A phenylalanine on one of the target's strands is the landmark of this site, with a helical patch and several charged side chains completing the surface. The target is a DUF3887 domain-containing protein from Treponema, and the binder is a nanobody. All structures here are computed, so every effect on binding is a prediction rather than a measurement.

Target sequence: MKPLKIFFLFVSFVLLWSCKPKETSETFHIPFLKEKAEEIIFMINDKDWEGIRNLSTEEFKKNLDEEFINVNTKIFFEPAGKYLYTKEAYFLETKDKNSGEVIGVVIVKVGYENKTLCYTFNFAKDTKLIGFFLK

Starting nanobody: EVQLVESGGGLVQAGGSLRLSCAASGFTDSIVQMDWYRQAPGKQRVVVASITDDGATVYSNSVKGRFTISRDNAKNTVYLQMNSLKPEDTAVYYCAATTVAGPYGLPRRYWGQGTQVTVSS

A model of the two together, with the target as the first chain:
């Protein structure tokens, strides 16, 4: 009885990249949003949550309360340790599936003593912050 | 319709234990974080414990070593095991969940209705 081995070779293309995709937008001034994202990161590091509220929509201001700050501090900022440097920032444009609004997304990798945090900032057309997410 | 339903609260003597459950249903977006909060009478609601989708856990100093947060992915349920309970743990305990639609989606936060925990001396 001959064993027949069927080997499914799934070729994961090793990405040789070289080129970064072009970032373009008809709605957003990309360098301005990247600067704003970095400014927000400095406010986070300085614990200037009121500064962040002033850059945010009225709806997101309500989410930037003591509970939100405490949870994110305990999960992300406290374990990460001291800020060291900002690595890279990327932009993309998307639509919120619930509202259909055009959203400017800035993704920033930031080096801290103990880990790298990846921030995703969401901006409305008027450049106010409507949310952010970490991992 | 998204729901978070807490259960397992009740009356317990100091030194005792309770296990709270929070069942999540109706979510189509990824739940990236779940938390337990508590609100004692006349006080602000504060975080007690948090767990991320990759299993990292965080505790407030007041409960560290006594409480354990855990998650059962098959049941889409998060638990809070509360040991060595003290009268100061008396509060309404709330479950919260944070979702994200895809890797770049807008985060959203959802709350349960709460369950009462009363610790008597």
């Amino acid at each position: 009885m001959k064993p027949l081995k069927i080997f499914f070779l799934f070729v994961s293309f090793v990405l040789l990249w070289s080129c970064k995709p072009k970032e373009t937008s008809e709605t957003f001034h990309i360098p301005f949003l990247k600067e704003k994202a970095e400014e927000i990161i400095f406010m986070i590091n300085d614990k200037d949550w009121e500064g962040i509220r002033n850059l945010s929509t009225e709806e997101f201001k309500k989410n930037l309360d003591e509970e939100f700050i405490n949870v994110n501090t305990k999960i992300f900022f406290e374990p990460a340790g001291k800020y060291l440097y900002t690595k890279e920032a990327y932009f993309l444009e998307t639509k919120d599936k619930n509202s259909g609004e055009v959203i400017g997304v800035v993704i920033v990798k930031v080096g801290y003593e103990n880990k790298t945090l990846c921030y995703t900032f969401n901006f409305a057309k008027d450049t106010k912050l409507i949310g952010f997410f970490l991992k | 319709e998204v729901q978070l339903v807490e259960s397992g609260g009740g009356l317990v003597q100091a030194g005792g234990s309770l296990r709270l459950s929070c069942a999540a249903s109706g979510f189509t977006d990824s739940i990236v974080q779940m938390d337990w909060y508590r609100q004692a009478p006349g006080k602000q609601r504060v975080v007690v414990a948090s767990i991320t989708d990759d299993g990292a856990t965080v505790y407030s100093n007041s409960v560290k070593g006594r409480f354990t947060i855990s998650r059962d992915n098959a049941k889409n349920t998060v638990y809070l095991q509360m040991n060595s309970l003290k009268p100061e743990d008396t509060a309404v305990y709330y479950c919260a969940a944070t979702t994200v639609a895809g890797p770049y989606g807008l985060p959203r936060r959802y709350w349960g209705q709460g369950t009462q925990v009363t610790v008597s001396s």

Numbering runs sequentially along each chain, not by an antibody scheme. Each variant is made from, and compared with, the best design so far, called the reference.

## Positions 32 and 33

Two CDR1 mutations come together: valine 32 to isoleucine and glutamine 33 to methionine. The old residues rest on the target's Phe133 and Ile75, respectively. Given both, the variant is expected to surpass the starting design in binding. Ile32 keeps its contact, while Met33 spans Val71 and Ile75 on the target's helix, although the binder's Arg45 loses a salt bridge to target Glu67. Methionine plausibly suits this nonpolar patch better than an amide, but the credit cannot be divided. Both mutations carry forward.

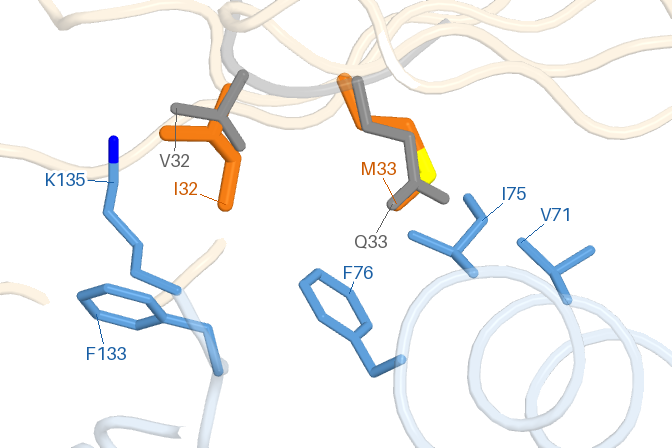
Valine 32 to isoleucine and glutamine 33 to methionine, with old side chains gray, new ones orange, and target residues including Val71, Ile75 and Phe133 blue. In every panel, a dashed line is a polar contact in that particular model; the discussion ignores those that don't recur across predictions.

## Alanine at 100

In CDR3, valine 100 to alanine trims a side chain that lies against target Phe133. This variant is predicted to bind far more weakly than the reference. No reliable bound arrangement emerges, perhaps because valine's two methyl groups are needed to cover the ring.

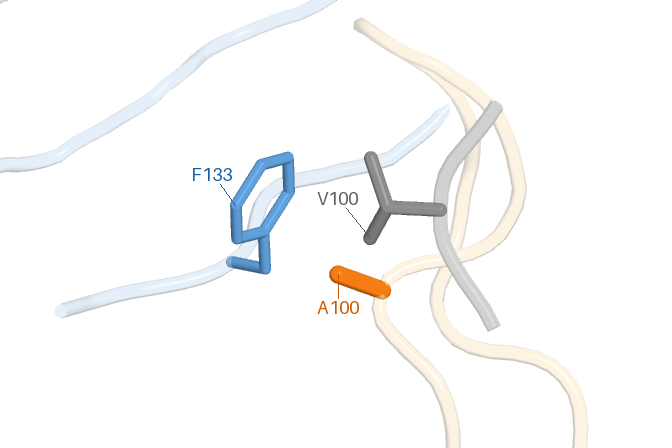
Valine 100 to alanine, with target Phe133.

## Lysine at 106

Leucine 106 to lysine alters a CDR3 contact with the target's Asn122 and Ile130. With lysine, the modelled binder holds the target much less firmly and has no dependable placement. Burying a charge beside isoleucine is the likely cost.

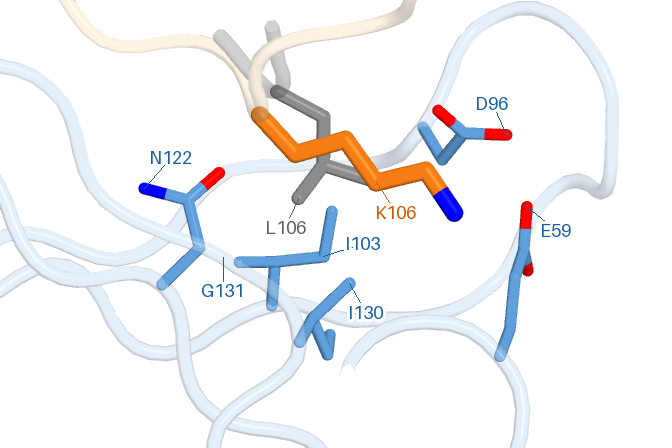
Leucine 106 to lysine, with target Asp96, Ile103, Asn122 and Ile130.

## Phenylalanine at 104

Tyrosine 104 to phenylalanine removes one hydroxyl from CDR3. The tyrosine lies on the target's Leu92, Ile107 and Thr120, and its backbone hydrogen-bonds to Asn122. Predicted affinity after the mutation stands far below that of the reference, and the complex becomes uncertain. The contacts do not explain this, since that hydrogen bond does not use the hydroxyl.

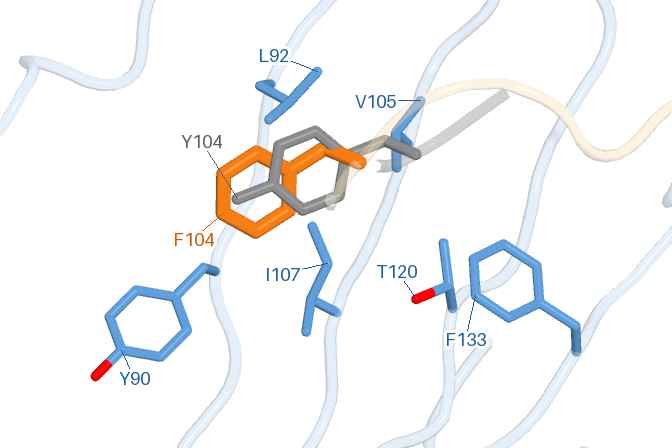
Tyrosine 104 to phenylalanine, with target Leu92, Ile107 and Thr120.

## Phenylalanine at 100

Valine 100 to phenylalanine enlarges the side chain that meets target Phe133. The computed verdict is a large loss in affinity, with no trustworthy structure to inspect. Aromatic rings can stack, but taken with alanine, this result suggests a space fitted to valine's size.

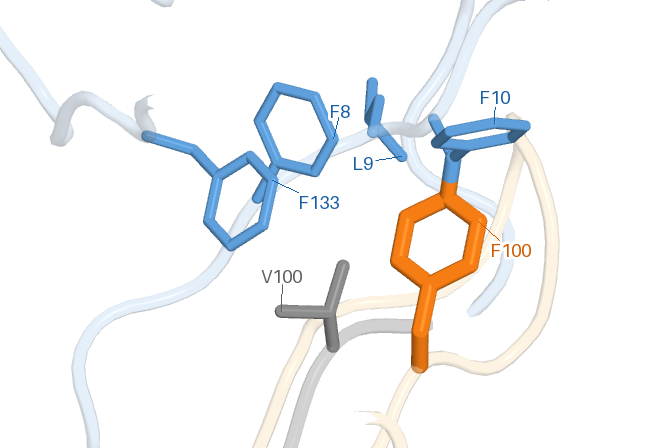
Valine 100 to phenylalanine, with target Phe8, Leu9, Phe10 and Phe133.

## Glutamate at 101

Alanine 101 to glutamate puts a charge where CDR3 touches Lys97 in a target loop. Given this mutation, the variant is expected to bind better than the reference. Glu101 still lies against that lysine but also approaches the like charge of target Asp96. Attraction to the lysine may outweigh the repulsion, though no salt bridge appears. Glu101 joins the reference.

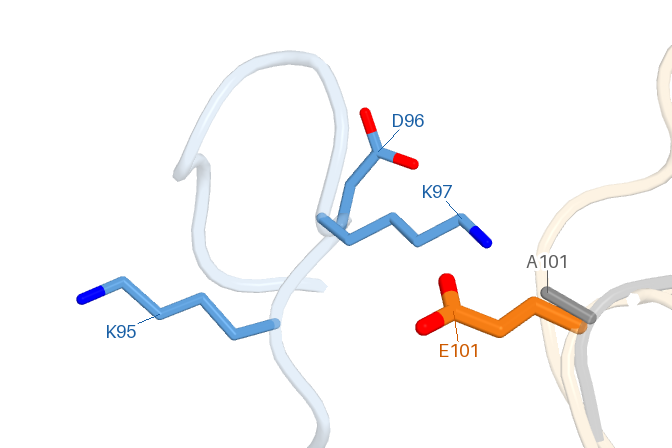
Alanine 101 to glutamate, with target Lys95, Asp96 and Lys97.

## Serine at 107

Proline 107 to serine replaces a CDR3 ring seated on the target's Gly131, Phe132 and Phe133. This variant is predicted to bind more weakly than the reference. Serine only grazes the surface, and the binder's Tyr104 loses its contact with target Thr120 and its hydrogen bond to Asn122. Proline probably supplies both packing and loop rigidity.

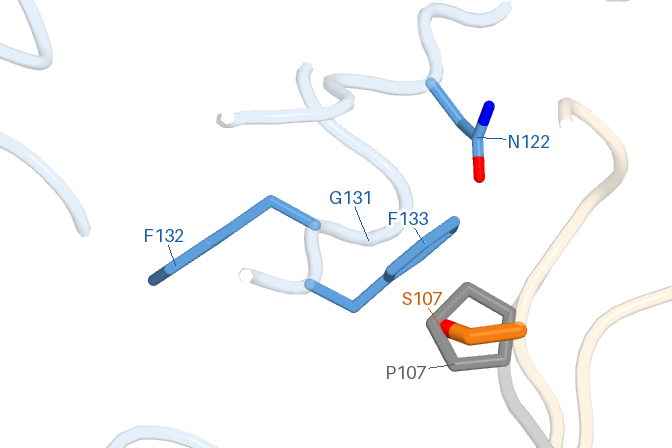
Proline 107 to serine, with target Asn122, Gly131, Phe132 and Phe133.

## Tyrosines at 33 and 100

Methionine 33 to tyrosine and valine 100 to tyrosine change the residues touching target Val71 and Phe133, respectively. With both, the modelled binder holds the target far less firmly and cannot be placed reliably. Crowding at position 100 would agree with the phenylalanine result, but either mutation could be responsible.

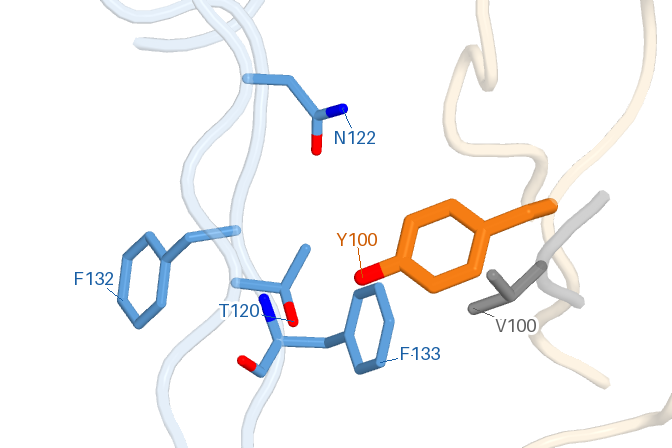
Valine 100 to tyrosine, laid onto the reference pose, with target Thr120, Asn122, Phe132 and Phe133.

## Lysine at 108

Arginine 108 to lysine preserves the charge of a CDR3 residue that forms a salt bridge with target Asp96 and leans on Asn98. Predicted affinity falls well below that of the reference. Lysine keeps the bridge but loses the second contact, suggesting that arginine's broad, flat tip offers more than charge.

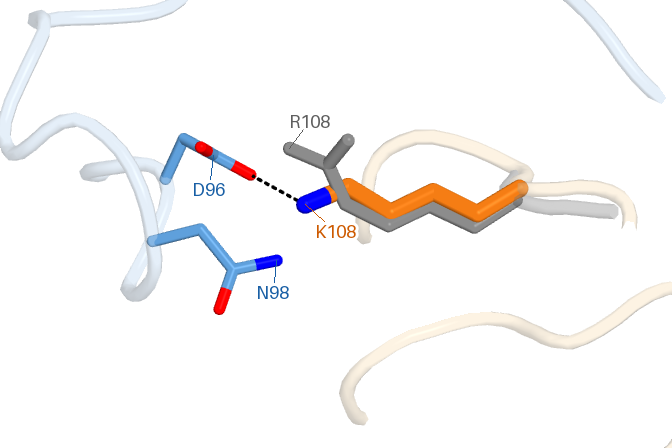
Arginine 108 to lysine, with target Asp96 and Asn98.

## Glutamine at 107

Proline 107 to glutamine again removes the ring from the target strand spanning Gly131 to Phe133. The prediction reads as a large loss in affinity. Glutamine touches target Phe133 and hydrogen-bonds to the backbone there and at Phe132, while its own backbone bonds to Asn122. As with serine, however, the binder's Tyr104 loses its hold on target Thr120 and Asn122. The new bonds apparently cannot repay disturbing the loop.

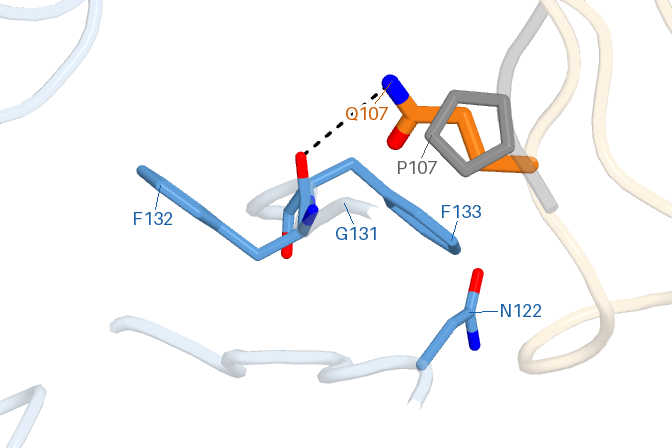
Proline 107 to glutamine, with target Asn122, Gly131, Phe132 and Phe133.

## Lysine at 35

Aspartate 35 to lysine reverses the charge of a CDR1 residue with no consistent target contact. Given this mutation, the variant is expected to fall short of the reference in binding. Lys35 forms a salt bridge with target Glu67, but the binder's Val47 loses its backbone hydrogen bond to that residue and its packing on target Val71. The new pair may displace more useful contacts.

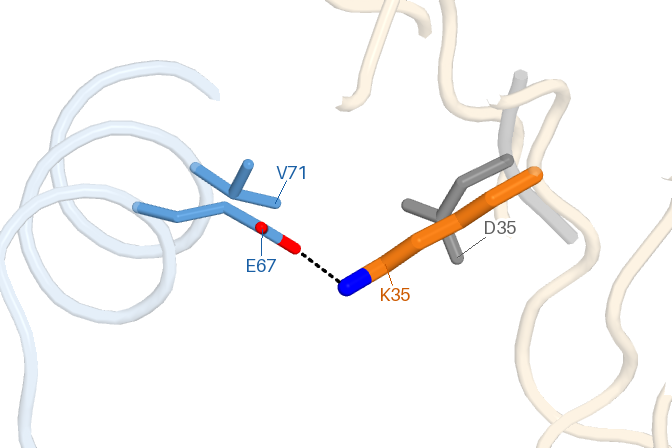
Aspartate 35 to lysine, with target Glu67 and Val71.

## Positions 100 and 101

Valine 100 to leucine and glutamate 101 to aspartate alter the contacts with target Phe133 and Lys97. This variant is predicted to bind much more weakly than the reference, and no convincing complex forms. Both mutations preserve chemical class, so shape or reach probably matters, though neither is tested alone.

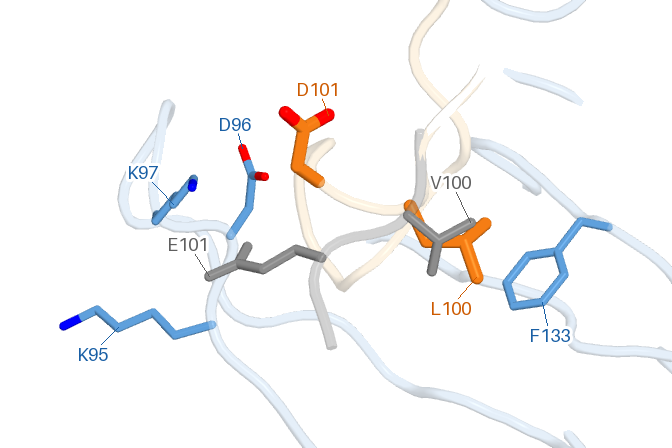
Valine 100 to leucine and glutamate 101 to aspartate, laid onto the reference pose, with target Asp96, Lys97 and Phe133.

## Alanine at 58

Valine 58 to alanine shrinks a CDR2 side chain resting on the target's helical Lys74 and Ile75. With alanine, the modelled binder holds the target more firmly. Both contacts survive, the binder's Tyr59 backbone and Asn61 gain hydrogen bonds to target Lys74, and its Asp53 forms a salt bridge with target Lys135. Although binder Pro107 gives up some packing, the smaller residue may let CDR2 settle closer. Ala58 carries forward.

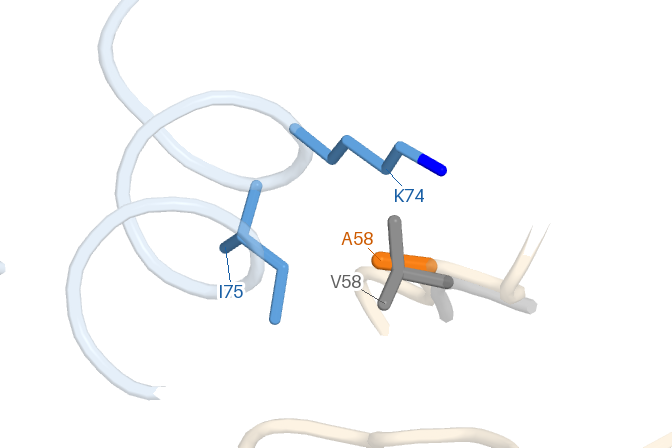
Valine 58 to alanine, with target Lys74 and Ile75.

## Positions 52 and 101

Threonine 52 to glutamate, in CDR2, accompanies glutamate 101 to aspartate. The old residues touch target Ile75 and Lys97, respectively. Computed affinity stands far below that of the reference, with no reliable binding geometry. A charge beside isoleucine could be costly, but the shorter Asp101 may also contribute.

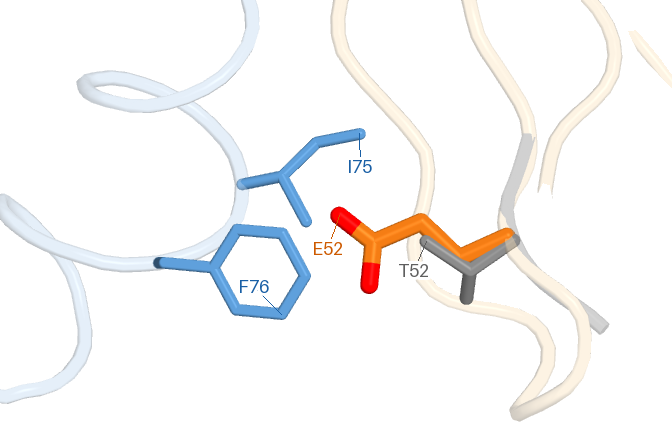
Threonine 52 to glutamate, laid onto the reference pose, with target Ile75 and Phe76.

## Valine at 33

Methionine 33 to valine shortens the side chain spanning target Val71 and Ile75. The expected result is a large drop in affinity. Val33 makes no lasting contact, and the salt bridge from binder Asp53 to target Lys135 disappears. Nonpolar character seems insufficient without the length to reach the helix.

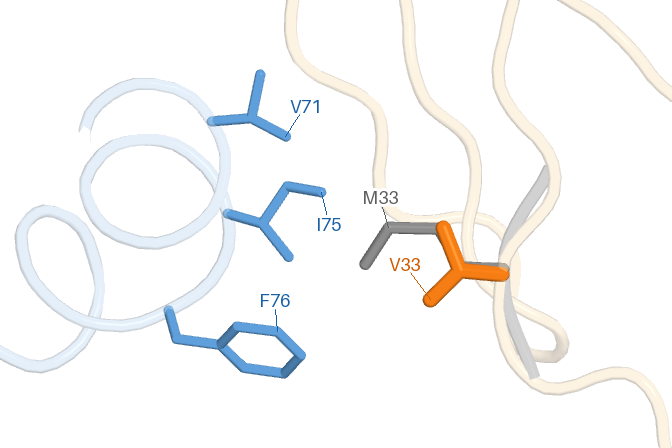
Methionine 33 to valine, with target Val71, Ile75 and Phe76.

## Positions 57 and 107

Threonine 57 to tyrosine, in CDR2, comes with proline 107 to asparagine. The threonine brushes target Ile75, and the proline sits on Phe133. Given both, the variant is expected to bind less well than the reference. Tyr57 remains peripheral, while Asn107 keeps the proline's contact and hydrogen-bonds to target Thr120. The binder shifts, and its Asp29 loses a salt bridge to target Lys97. Earlier variants point to the missing proline, without clearing the tyrosine.

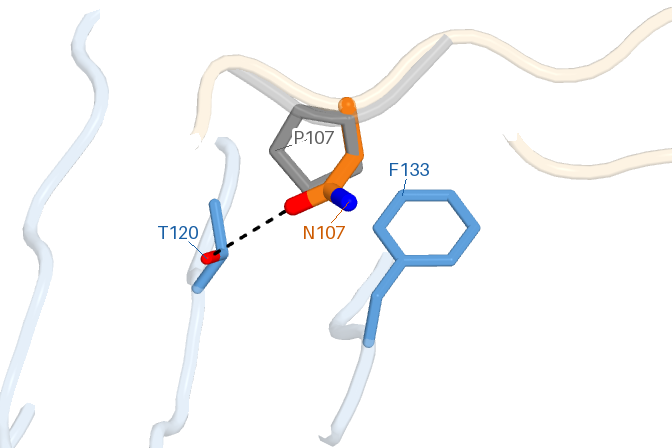
Proline 107 to asparagine, with the reference laid onto the new pose beside target Thr120 and Phe133.

## Aspartate at 105

Glycine 105 to aspartate adds a side chain where CDR3 skims target Asn122 and Phe133. This variant is predicted to bind far more weakly than the reference. Asp105 forms a salt bridge with target Lys135, but the binder sits in a different pose. The original fit may need glycine's small size or backbone freedom.

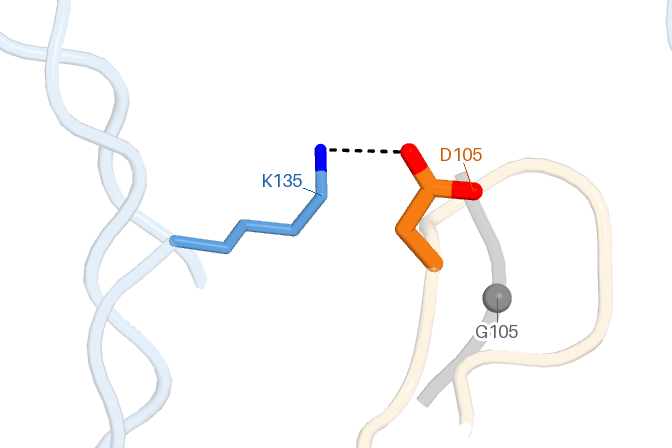
Glycine 105 to aspartate, with the reference laid onto the new pose beside target Lys135.

## What the predictions favor

The best design combines valine 32 to isoleucine, glutamine 33 to methionine, valine 58 to alanine and alanine 101 to glutamate. It is predicted to bind far better than the start, with a confidently modelled interface.

Final nanobody: EVQLVESGGGLVQAGGSLRLSCAASGFTDSIIMMDWYRQAPGKQRVVVASITDDGATAYSNSVKGRFTISRDNAKNTVYLQMNSLKPEDTAVYYCAATTVEGPYGLPRRYWGQGTQVTVSS

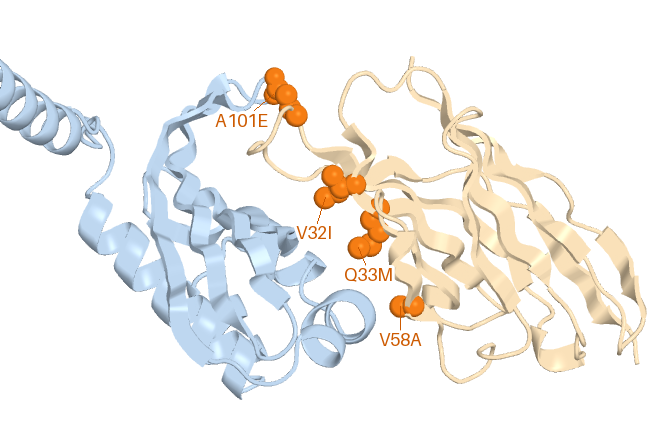
The final complex, with the target pale blue, the binder pale orange and side chains that differ from the start as orange spheres.

On the target's strands, the predictions favor a closely fitted CDR3: compact Val100 and rigid Pro107 against target Phe133, with Tyr104, Gly105 and nonpolar Leu106 preserved. Ile32 reaches the same ring from CDR1. Against the helix, they favor a long, flexible, nonpolar side chain at binder position 33 and a small one at 58. Near the target's Lys97 and Asn98, they prefer glutamate at 101 and arginine at 108.

They disfavor resizing the binder's Val100, placing lysine at 106 or 35, and exchanging Pro107 for a polar residue. Even conservative mutations can be costly here, and a new hydrogen bond or salt bridge is not enough for a predicted gain if the surrounding fit suffers.